Designing a nanobody against ribonuclease P protein component 4

Target, ribonuclease P protein component 4 from Halobacteria: MSVAAERIERLHELARAAASDSDDERAREYVRLARRVAERNRLRLPRTFRRFTCDRCDRYLRPGTNARVRLQDGHVVITCDCGSHARYPYDNGAGDTEDEGSADENESETADRSRS

Starting nanobody, numbered sequentially along its chain: QVQLVESGGGMVQPGGSLRLSCAASGFDIDFYDLSWVRRAPGKGPEWVSTIEAFYDRTSYADSVKGRFTISRDNAKNTLYLQMNSLKPEDTALYYCTARLFNLDDPPDGEYSYWGQGTQVTVSS

The two are predicted to dock like this:
């Protein structure tokens, strides 16, 4: 793991801890710093870090407080209070993927006799 | 195909340690509250521990507090239970379960998955 990747992981831990303590402004600053580190080093934020933060306003998402989460059309839909939306498949999205409408969904459904 | 597969069980003497793993496939665990539930001989299912989606906040049954540690690794799509200071009363079949975390407008249907379990036996 590179030094930049280690910094990004540490910043994720700090952002989550700050958000857990309801210190949303500090969490947001850690998210912003992690994004700058990633940009300078041509890295992507890790999947969980991307999914738990708003790409518009840099909030660390706190469902029920600064974000809402619902199911729609086979996806988890996360809406930040700033109005930004993110959509993730919830039972067809094995592995790290950003593509919506992944080709795997049909195989999962046909392999389980308990679903119609 | 959605699957939860537990591993790491076995026989151990009192005071020993085991680490259970639960590997998920067919879905990402990121948005799921993950739990361990155990079933001892002659008893019904007993909740052991939960780790929440998003915050990784943990909770434990009183009978295991201080001895067991739940953790998750979303990148590896895996749940863990570190069990220390094991006692004969911890002997049970241990299941992992995943439930899509609390939703504002939940649709009809079941949003939980269960593994087949891994046996833990604590005896002299």
């Amino acid at each position: 793991m590179s030094v930049a990747a280690e910094r990004i992981e540490r910043l994720h831990e700090l952002a989550r801890a700050a958000a857990s303590d309801s210190d949303d402004e500090r969490a947001r600053e850690y998210v912003r710093l992690a994004r700058r580190v990633a940009e300078r080093n041509r890295l992507r934020l890790p999947r969980t870090f991307r999914r738990f933060t708003c790409d518009r306003c840099d909030r660390y998402l706190r469902p029920g407080t600064n974000a809402r989460v619902r199911l729609q059309d086979g996806h988890v839909v996360i809406t930040c209070d700033c109005g930004s939306h993110a959509r993730y498949p919830y039972d067809n999205g094995a592995g790290d993927t950003e593509d919506e409408g992944s080709a795997d969904e049909n195989e999962s459904e046909t392999a389980d006799r308990s679903r119609s | 195909q959605v699957q939860l597969v537990e591993s790491g069980g076995g026989m151990v003497q009192p005071g020993g340690s085991l680490r259970l793993s639960c590997a998920a496939s067919g879905f990402d665990i990121d948005f799921y509250d993950l739990s361990w539930v155990r079933r001892a001989p002659g008893k019904g299912p007993e909740w052991v521990s939960t780790i929440e989606a998003f915050y990784d906040r943990t909770s434990y049954a009183d009978s295991v507090k201080g001895r067991f540690t739940i953790s998750r690794d979303n990148a590896k799509n895996t749940l863990y239970l570190q069990m220390n200071s094991l006692k004969p009363e911890d002997t049970a079949l241990y299941y992992c379960t995943a439930r899509l975390f609390n939703l504002d407008d939940p649709p009809d249907g079941e949003y939980s998955y269960w593994g087949q379990g891994t046996q833990v036996t604590v005896s002299s």

All structures and effects on binding here are computational predictions, not measurements.

1. Problem: The starting nanobody is the first template. What do F101M and Y111I, both in CDR3, do to it? Solution: Predicted binding is improved, and this mutant becomes the template. M101 keeps the phenylalanine's contact with target P63 but loses V69, while I111 keeps the tyrosine's contact with target Y90 but loses L71. Elsewhere, binder F54, Y55 and L103 gain packing against target L61, S20 and V69, respectively. Slimmer hydrophobic side chains may let the loops settle more closely, though neither swap can be credited alone.

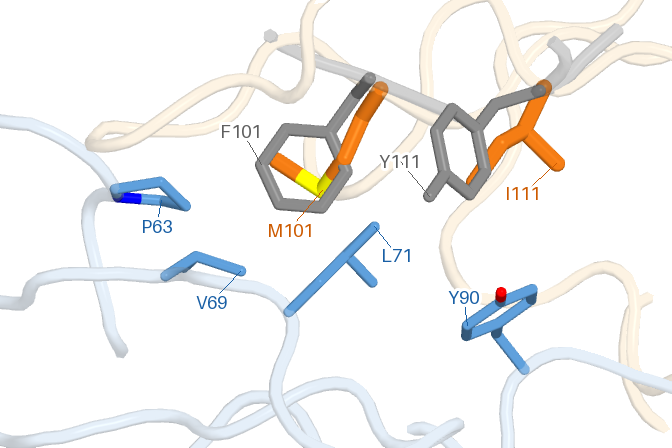
F101M and Y111I beside target P63, V69, L71 and Y90, with old side chains gray, new ones orange and target residues blue. Only one of the repeated predictions is pictured each time, with dashes for its possible hydrogen bonds; the description keeps to bonds found in a majority of the models.

2. Problem: How does a mutant with Y32H in CDR1 and D56Q in CDR2 fare? Solution: Predicted binding is essentially unchanged, so the template stays. Binder Y32 hydrogen-bonds to the backbone of target Y90, which H32 only grazes. Q56 still rests against target R16 but lacks the charge for the aspartate's salt bridge. New packing of binder F54 against target Y60 and R62 may offset the losses, or these polar bonds may contribute little.

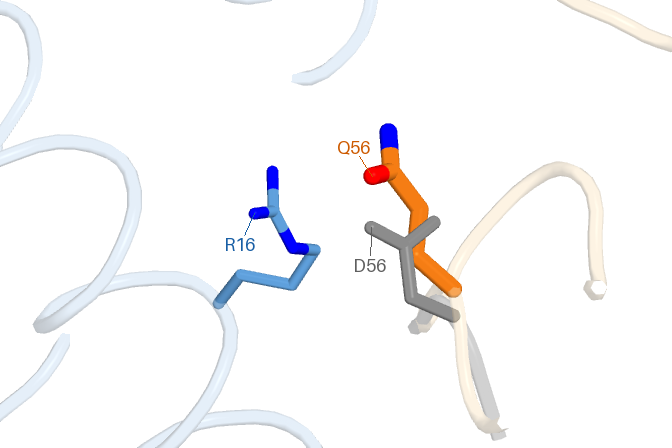
D56Q beside target R16.

3. Problem: What follows from D30W in CDR1 together with D104W in CDR3? Solution: A large predicted loss, and both swaps are dropped. Binder D30 forms salt bridges with target R47 and R51, hydrogen-bonds to T48 and touches F52. Binder D104 lies against target R68 and hydrogen-bonds to the V69 backbone. The mutant cannot be placed reliably on the target. Bulky, neutral rings probably suit these arginine-rich surroundings poorly, but either swap could be responsible.

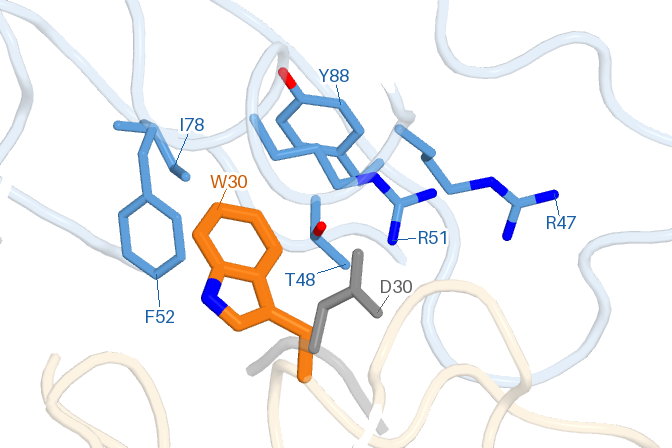
D30W with target R47, T48, R51, F52, I78 and Y88.

4. Problem: What is the effect of I111L in CDR3? Solution: Predicted affinity falls sharply, and I111 stays. The isoleucine sits against target Y90, whereas the leucine only brushes L71. Contacts of binder F27 with target D91 and binder L103 with target V69 also disappear. The two side chains are isomers, so the position of the branch seems to matter, although the contacts hardly explain so large an effect.

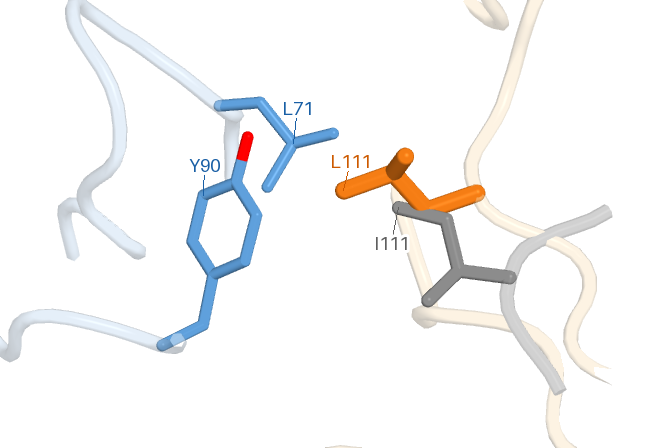
I111L beside target L71 and Y90.

5. Problem: What does G26L in CDR1 do? Solution: Predicted binding is about the same, and the template is retained. The glycine skims target D91 and N92, and the leucine is just as loosely associated with G93 and A94. The added side chain apparently finds little to grip on this target loop.

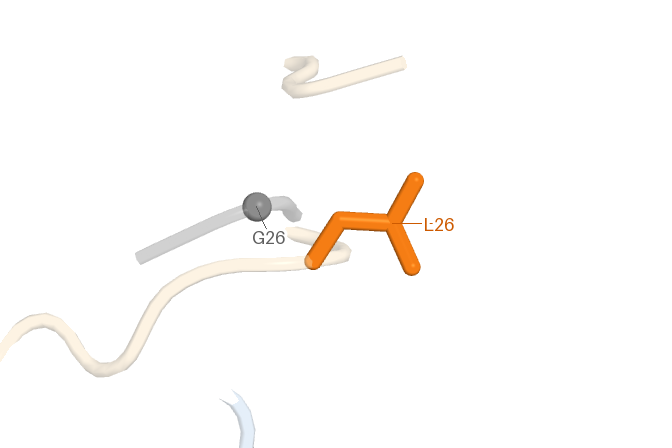
G26L, with no target residue near enough to draw.

6. Problem: A mutant pairs F54R in CDR2 with L103F in CDR3. How does it compare with the template? Solution: It is predicted to bind far worse and is set aside. In the template, binder F54 nestles against target F52, L61 and P63, and binder L103 against V69 and L71. Both patches are hydrophobic. Arginine would bring a charge into the first, and a rigid ring might crowd the second, but the mutant's modelled position is too uncertain to confirm either idea.

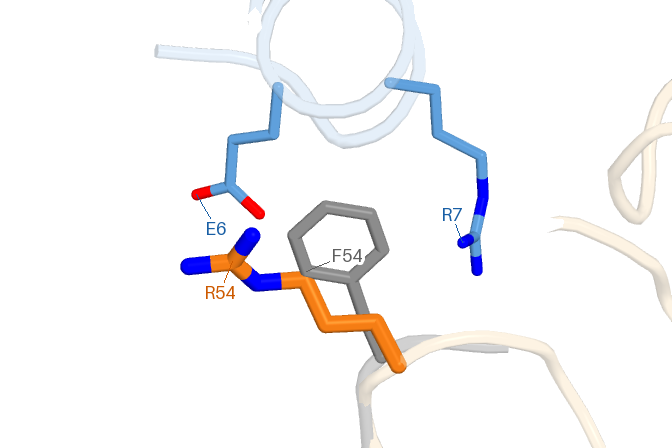
F54R with target E6 and R7, the template overlaid on the mutant's pose.

7. Problem: What happens with D30F in CDR1 and P107L in CDR3? Solution: The pair is predicted to weaken binding greatly and is not kept. No trustworthy complex emerges. Phenylalanine cannot replace the salt bridges from binder D30 to target R47 and R51. Binder P107 leans on target L71, and its ring may also hold CDR3 in shape, so both swaps are plausible causes.

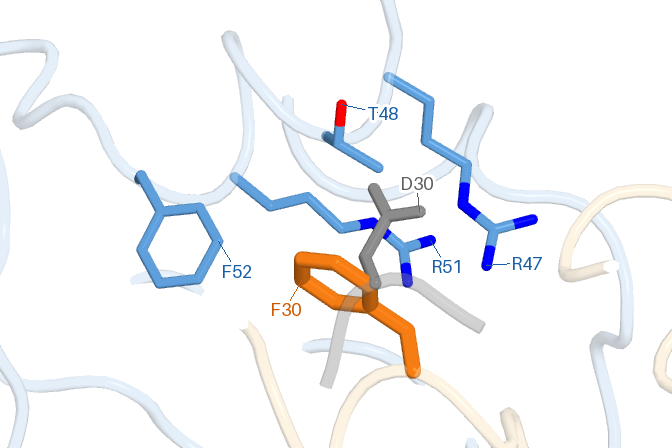
D30F with target R47, T48, R51 and F52.

8. Problem: How do the neighbouring CDR1 swaps D30E and F31L affect the design? Solution: Predicted binding is greatly reduced, so the template stands. Binder F31 fills a pocket formed by target R51, F52, V76, I78 and Y88, which the smaller, non-aromatic leucine may fill poorly. Glutamate keeps the charge that D30 offers target R47 and R51 but extends it by one carbon. The mutant has no dependable pose, and the two effects cannot be separated.

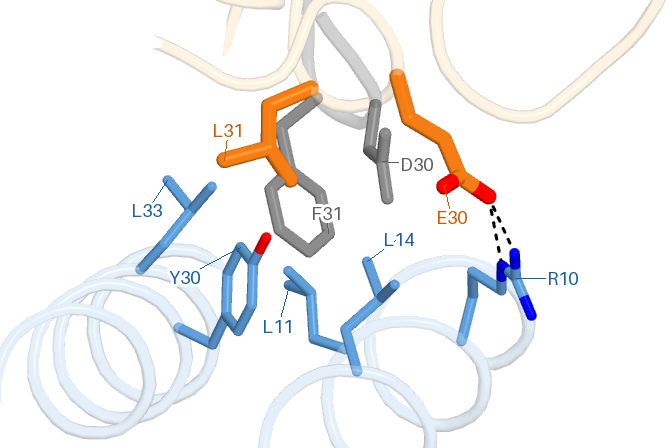
D30E and F31L with target R10, L11, L14, Y30 and L33, the template overlaid on the mutant's pose.

9. Problem: What results from F31I and Y32V, also in CDR1? Solution: Predicted affinity falls steeply, and neither swap is carried forward. The mutant's placement is again uncertain. Isoleucine lacks the flat ring that F31 sets among target F52, Y88 and their neighbours, and valine has no side-chain hydrogen bond to offer the target Y90 backbone. Hydrophobic character alone seems insufficient for this pair of positions.

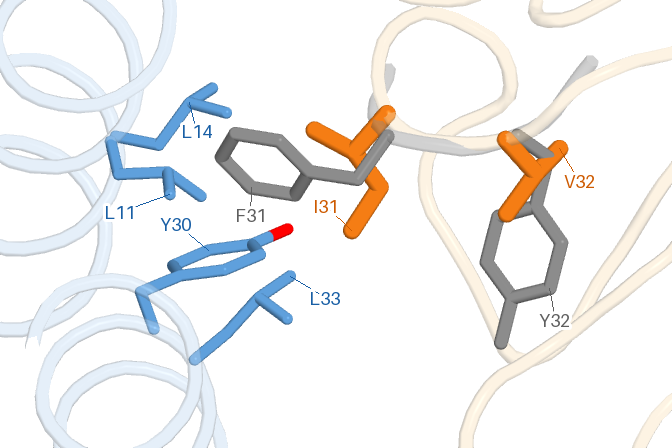
F31I and Y32V with target L11, L14, Y30 and L33, the template overlaid on the mutant's pose.

10. Problem: What does F31G in CDR1 do on its own? Solution: It brings a large predicted loss, and F31 stays. Glycine leaves no side chain to occupy the pocket between target helix residues R51 and F52 and strand residues V76, I78 and Y88, and it may loosen CDR1 too. No convincing bound arrangement is found. This single swap points to F31 as an anchor of the modelled interface.

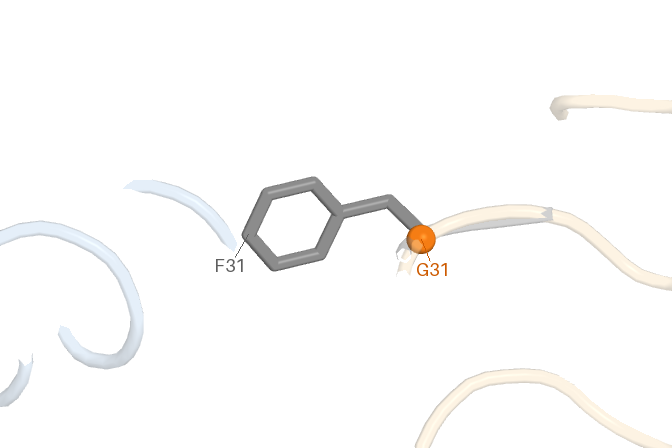
F31G, the template overlaid on the mutant's pose, with no target residue near enough to draw.

11. Problem: How does the design respond to A53G and D56G in CDR2? Solution: Predicted binding is reduced, and the template is kept. A53 has no stable contact, and G53 only just reaches target F52. G56 gives up both the packing and the salt bridge with target R16, while binder F54 loses target L61 and binder F27 loses D91. Mutant 2 tolerates losing the same salt bridge, so lost packing or a more flexible loop is the likelier explanation.

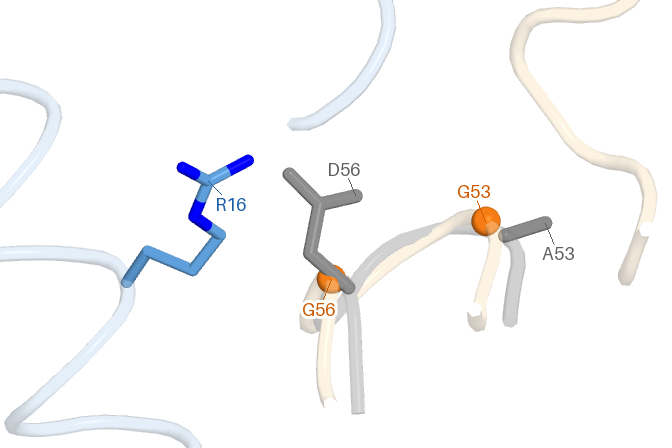
A53G and D56G with target R16.

12. Problem: What comes of P107S and I111Y in CDR3? Solution: This mutant is predicted to bind worse and is discarded. The restored Y111 touches target L71 and Y90 and hydrogen-bonds to the latter, and binder M101 regains target V69. However, S107 loses the proline's contact with L71, and binder F27 and Y55 part from target D91 and S20, respectively. The new contacts apparently do not repay the loss of the proline, the tyrosine's extra bulk, or both.

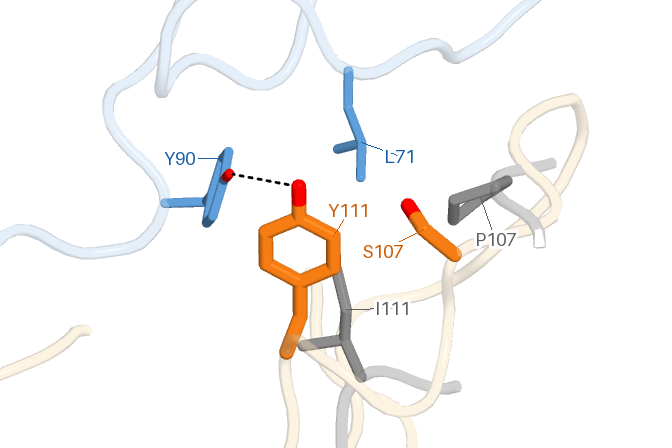
P107S and I111Y beside target L71 and Y90.

13. Problem: What is the outcome of G26L in CDR1 with Y55F in CDR2? Solution: Predicted affinity rises, making this mutant the template. Y55 contacts target A19, S20 and R62, and F55 keeps these while adding R16 and Y60. L26 now rests on target G93, the binder F54 backbone hydrogen-bonds to target R16, and binder I111 reaches target L71. Since G26L alone is neutral in mutant 5, Y55F probably drives the gain, by itself or with L26. Removing the hydroxyl may let the ring seat more deeply.

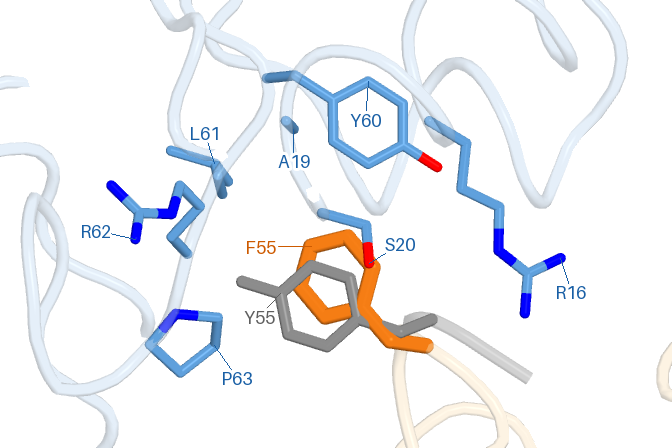
Y55F among target R16, A19, S20, Y60, L61, R62 and P63.

14. Problem: How does the template fare with F55Y in CDR2 and D104S in CDR3? Solution: The result is a predicted loss, so neither swap is adopted. Y55 retains target S20 and R62 but loses R16, A19 and Y60. S104 still hydrogen-bonds to the target V69 backbone and now touches R70, but gives up the aspartate's packing and salt bridge with R68. This fits a preference for phenylalanine at 55, although the missing charge at 104 may also count.

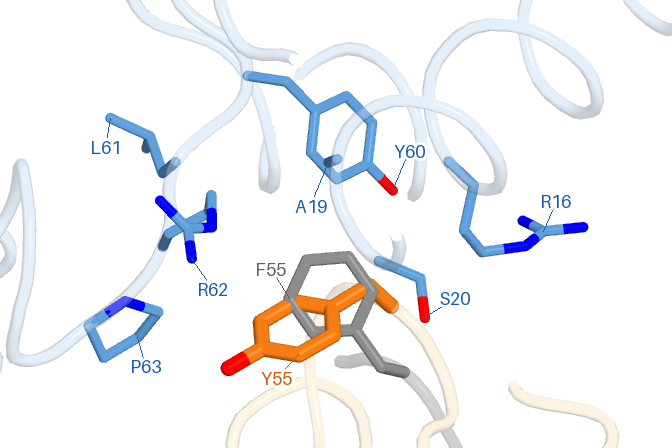
F55Y among target R16, A19, S20, Y60, L61, R62 and P63.

15. Problem: What effect does F31W in CDR1 have? Solution: It is predicted to weaken binding, and F31 remains. Tryptophan meets the same target residues as phenylalanine: R51, F52, V76, I78 and Y88. Binder L26 gains a backbone hydrogen bond with target G93, while binder I111 loses target L71. The pocket seems to admit the larger ring at some cost in fit, which the contacts alone do not reveal.

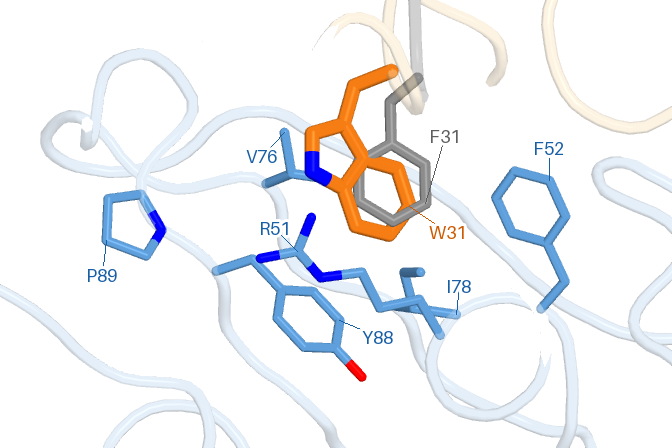
F31W among target R51, F52, V76, I78, Y88 and P89.

16. Problem: What do D30L in CDR1 and D104L in CDR3 do together? Solution: Predicted affinity falls a long way, and the template stays. The mutant finds no reliable position on the target. Leucine is roughly aspartate's shape but cannot form the salt bridges from binder D30 to target R47 and R51, or from binder D104 to R68. Alongside mutant 3, this suggests that charge or polarity matters at one or both sites, beyond any effect of bulk.

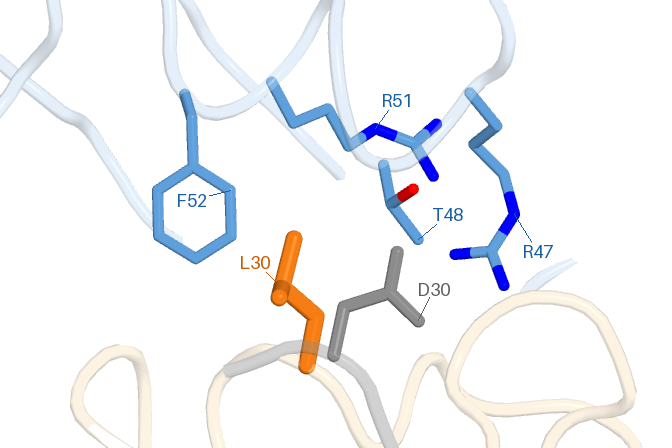
D30L with target R47, T48, R51 and F52.

17. Problem: How does N102K in CDR3 compare with the template? Solution: It is predicted to strengthen binding and becomes the new template. Neither asparagine nor lysine makes a lasting contact with the target, and the only contact change is that binder I111 loses target L71. The contacts therefore do not explain the gain. An effect on loop shape or longer-range electrostatics is possible.

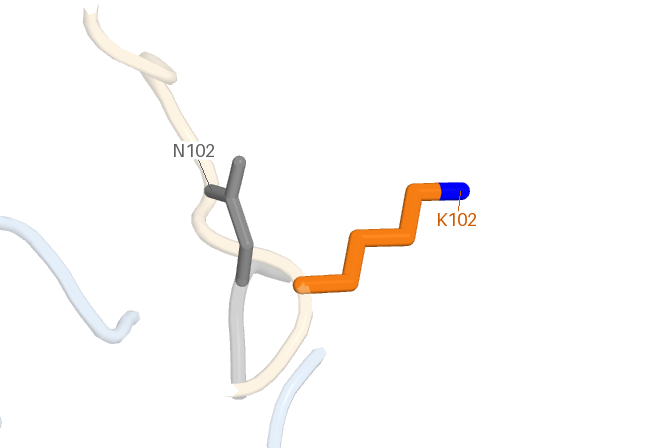
N102K, with no target residue near enough to draw.

18. Problem: What follows from F55N in CDR2 with D104R in CDR3? Solution: Predicted binding is sharply reduced, and both swaps are dropped. Small, polar asparagine is unlikely to cover the surface that F55 spans across target R16, A19, S20, Y60 and R62. Arginine at 104 would put a positive charge beside target R68 and might disturb the hydrogen bonds to V69. With no credible model of this complex, either swap could be the cause.

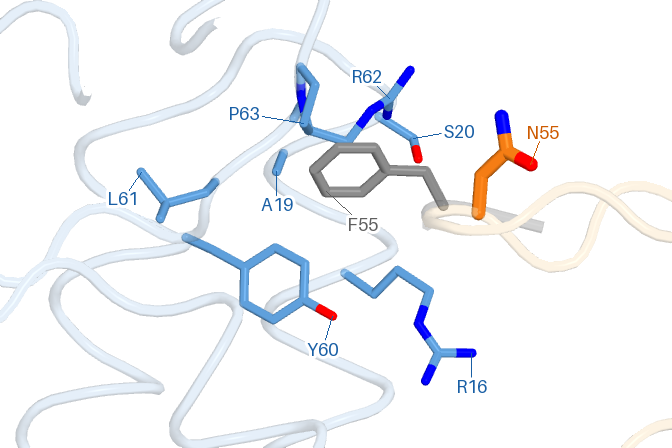
F55N among target R16, A19, S20, Y60, L61, R62 and P63.

The best design overall is mutant 17, which carries G26L, Y55F, F101M, N102K and Y111I. It is predicted to bind far better than the starting nanobody, and its interface is modelled with confidence.

Final sequence: QVQLVESGGGMVQPGGSLRLSCAASLFDIDFYDLSWVRRAPGKGPEWVSTIEAFFDRTSYADSVKGRFTISRDNAKNTLYLQMNSLKPEDTALYYCTARLMKLDDPPDGEISYWGQGTQVTVSS

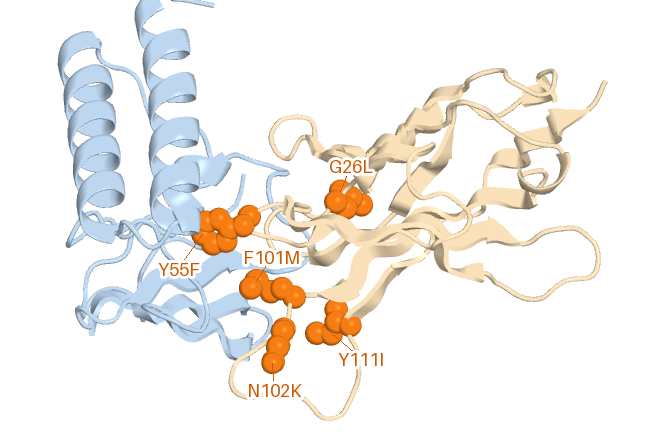
The whole final complex, with the target pale blue, the binder pale orange and side chains that differ from the start as orange spheres.

The predictions favor a binder that fits hydrophobic side chains closely to this target and meets its arginines with acids. In CDR1, position 31 wants phenylalanine for the pocket around target F52, V76, I78 and Y88, while binder D28 and D30 pair with target R47 and R51. In CDR2, F54 covers target F52, L61 and P63, and phenylalanine appears preferable to tyrosine at 55. In CDR3, L100, M101, L103 and P107 cover the patch of target P63, V69 and L71, D104 bonds to the V69 backbone beside R68, and I111 rests on Y90. Lysine is favored at binder position 102 for reasons that remain unclear, and positions 26, 32 and 56 tolerate some change.

The clearest things to avoid are glycine or tryptophan at binder position 31 and leucine at 111. On the less direct evidence of paired swaps, the predictions also favor keeping D30, D104 and P107, and avoiding aliphatic side chains at 31, polar or charged ones at 54 and 55, and extra glycines in CDR2.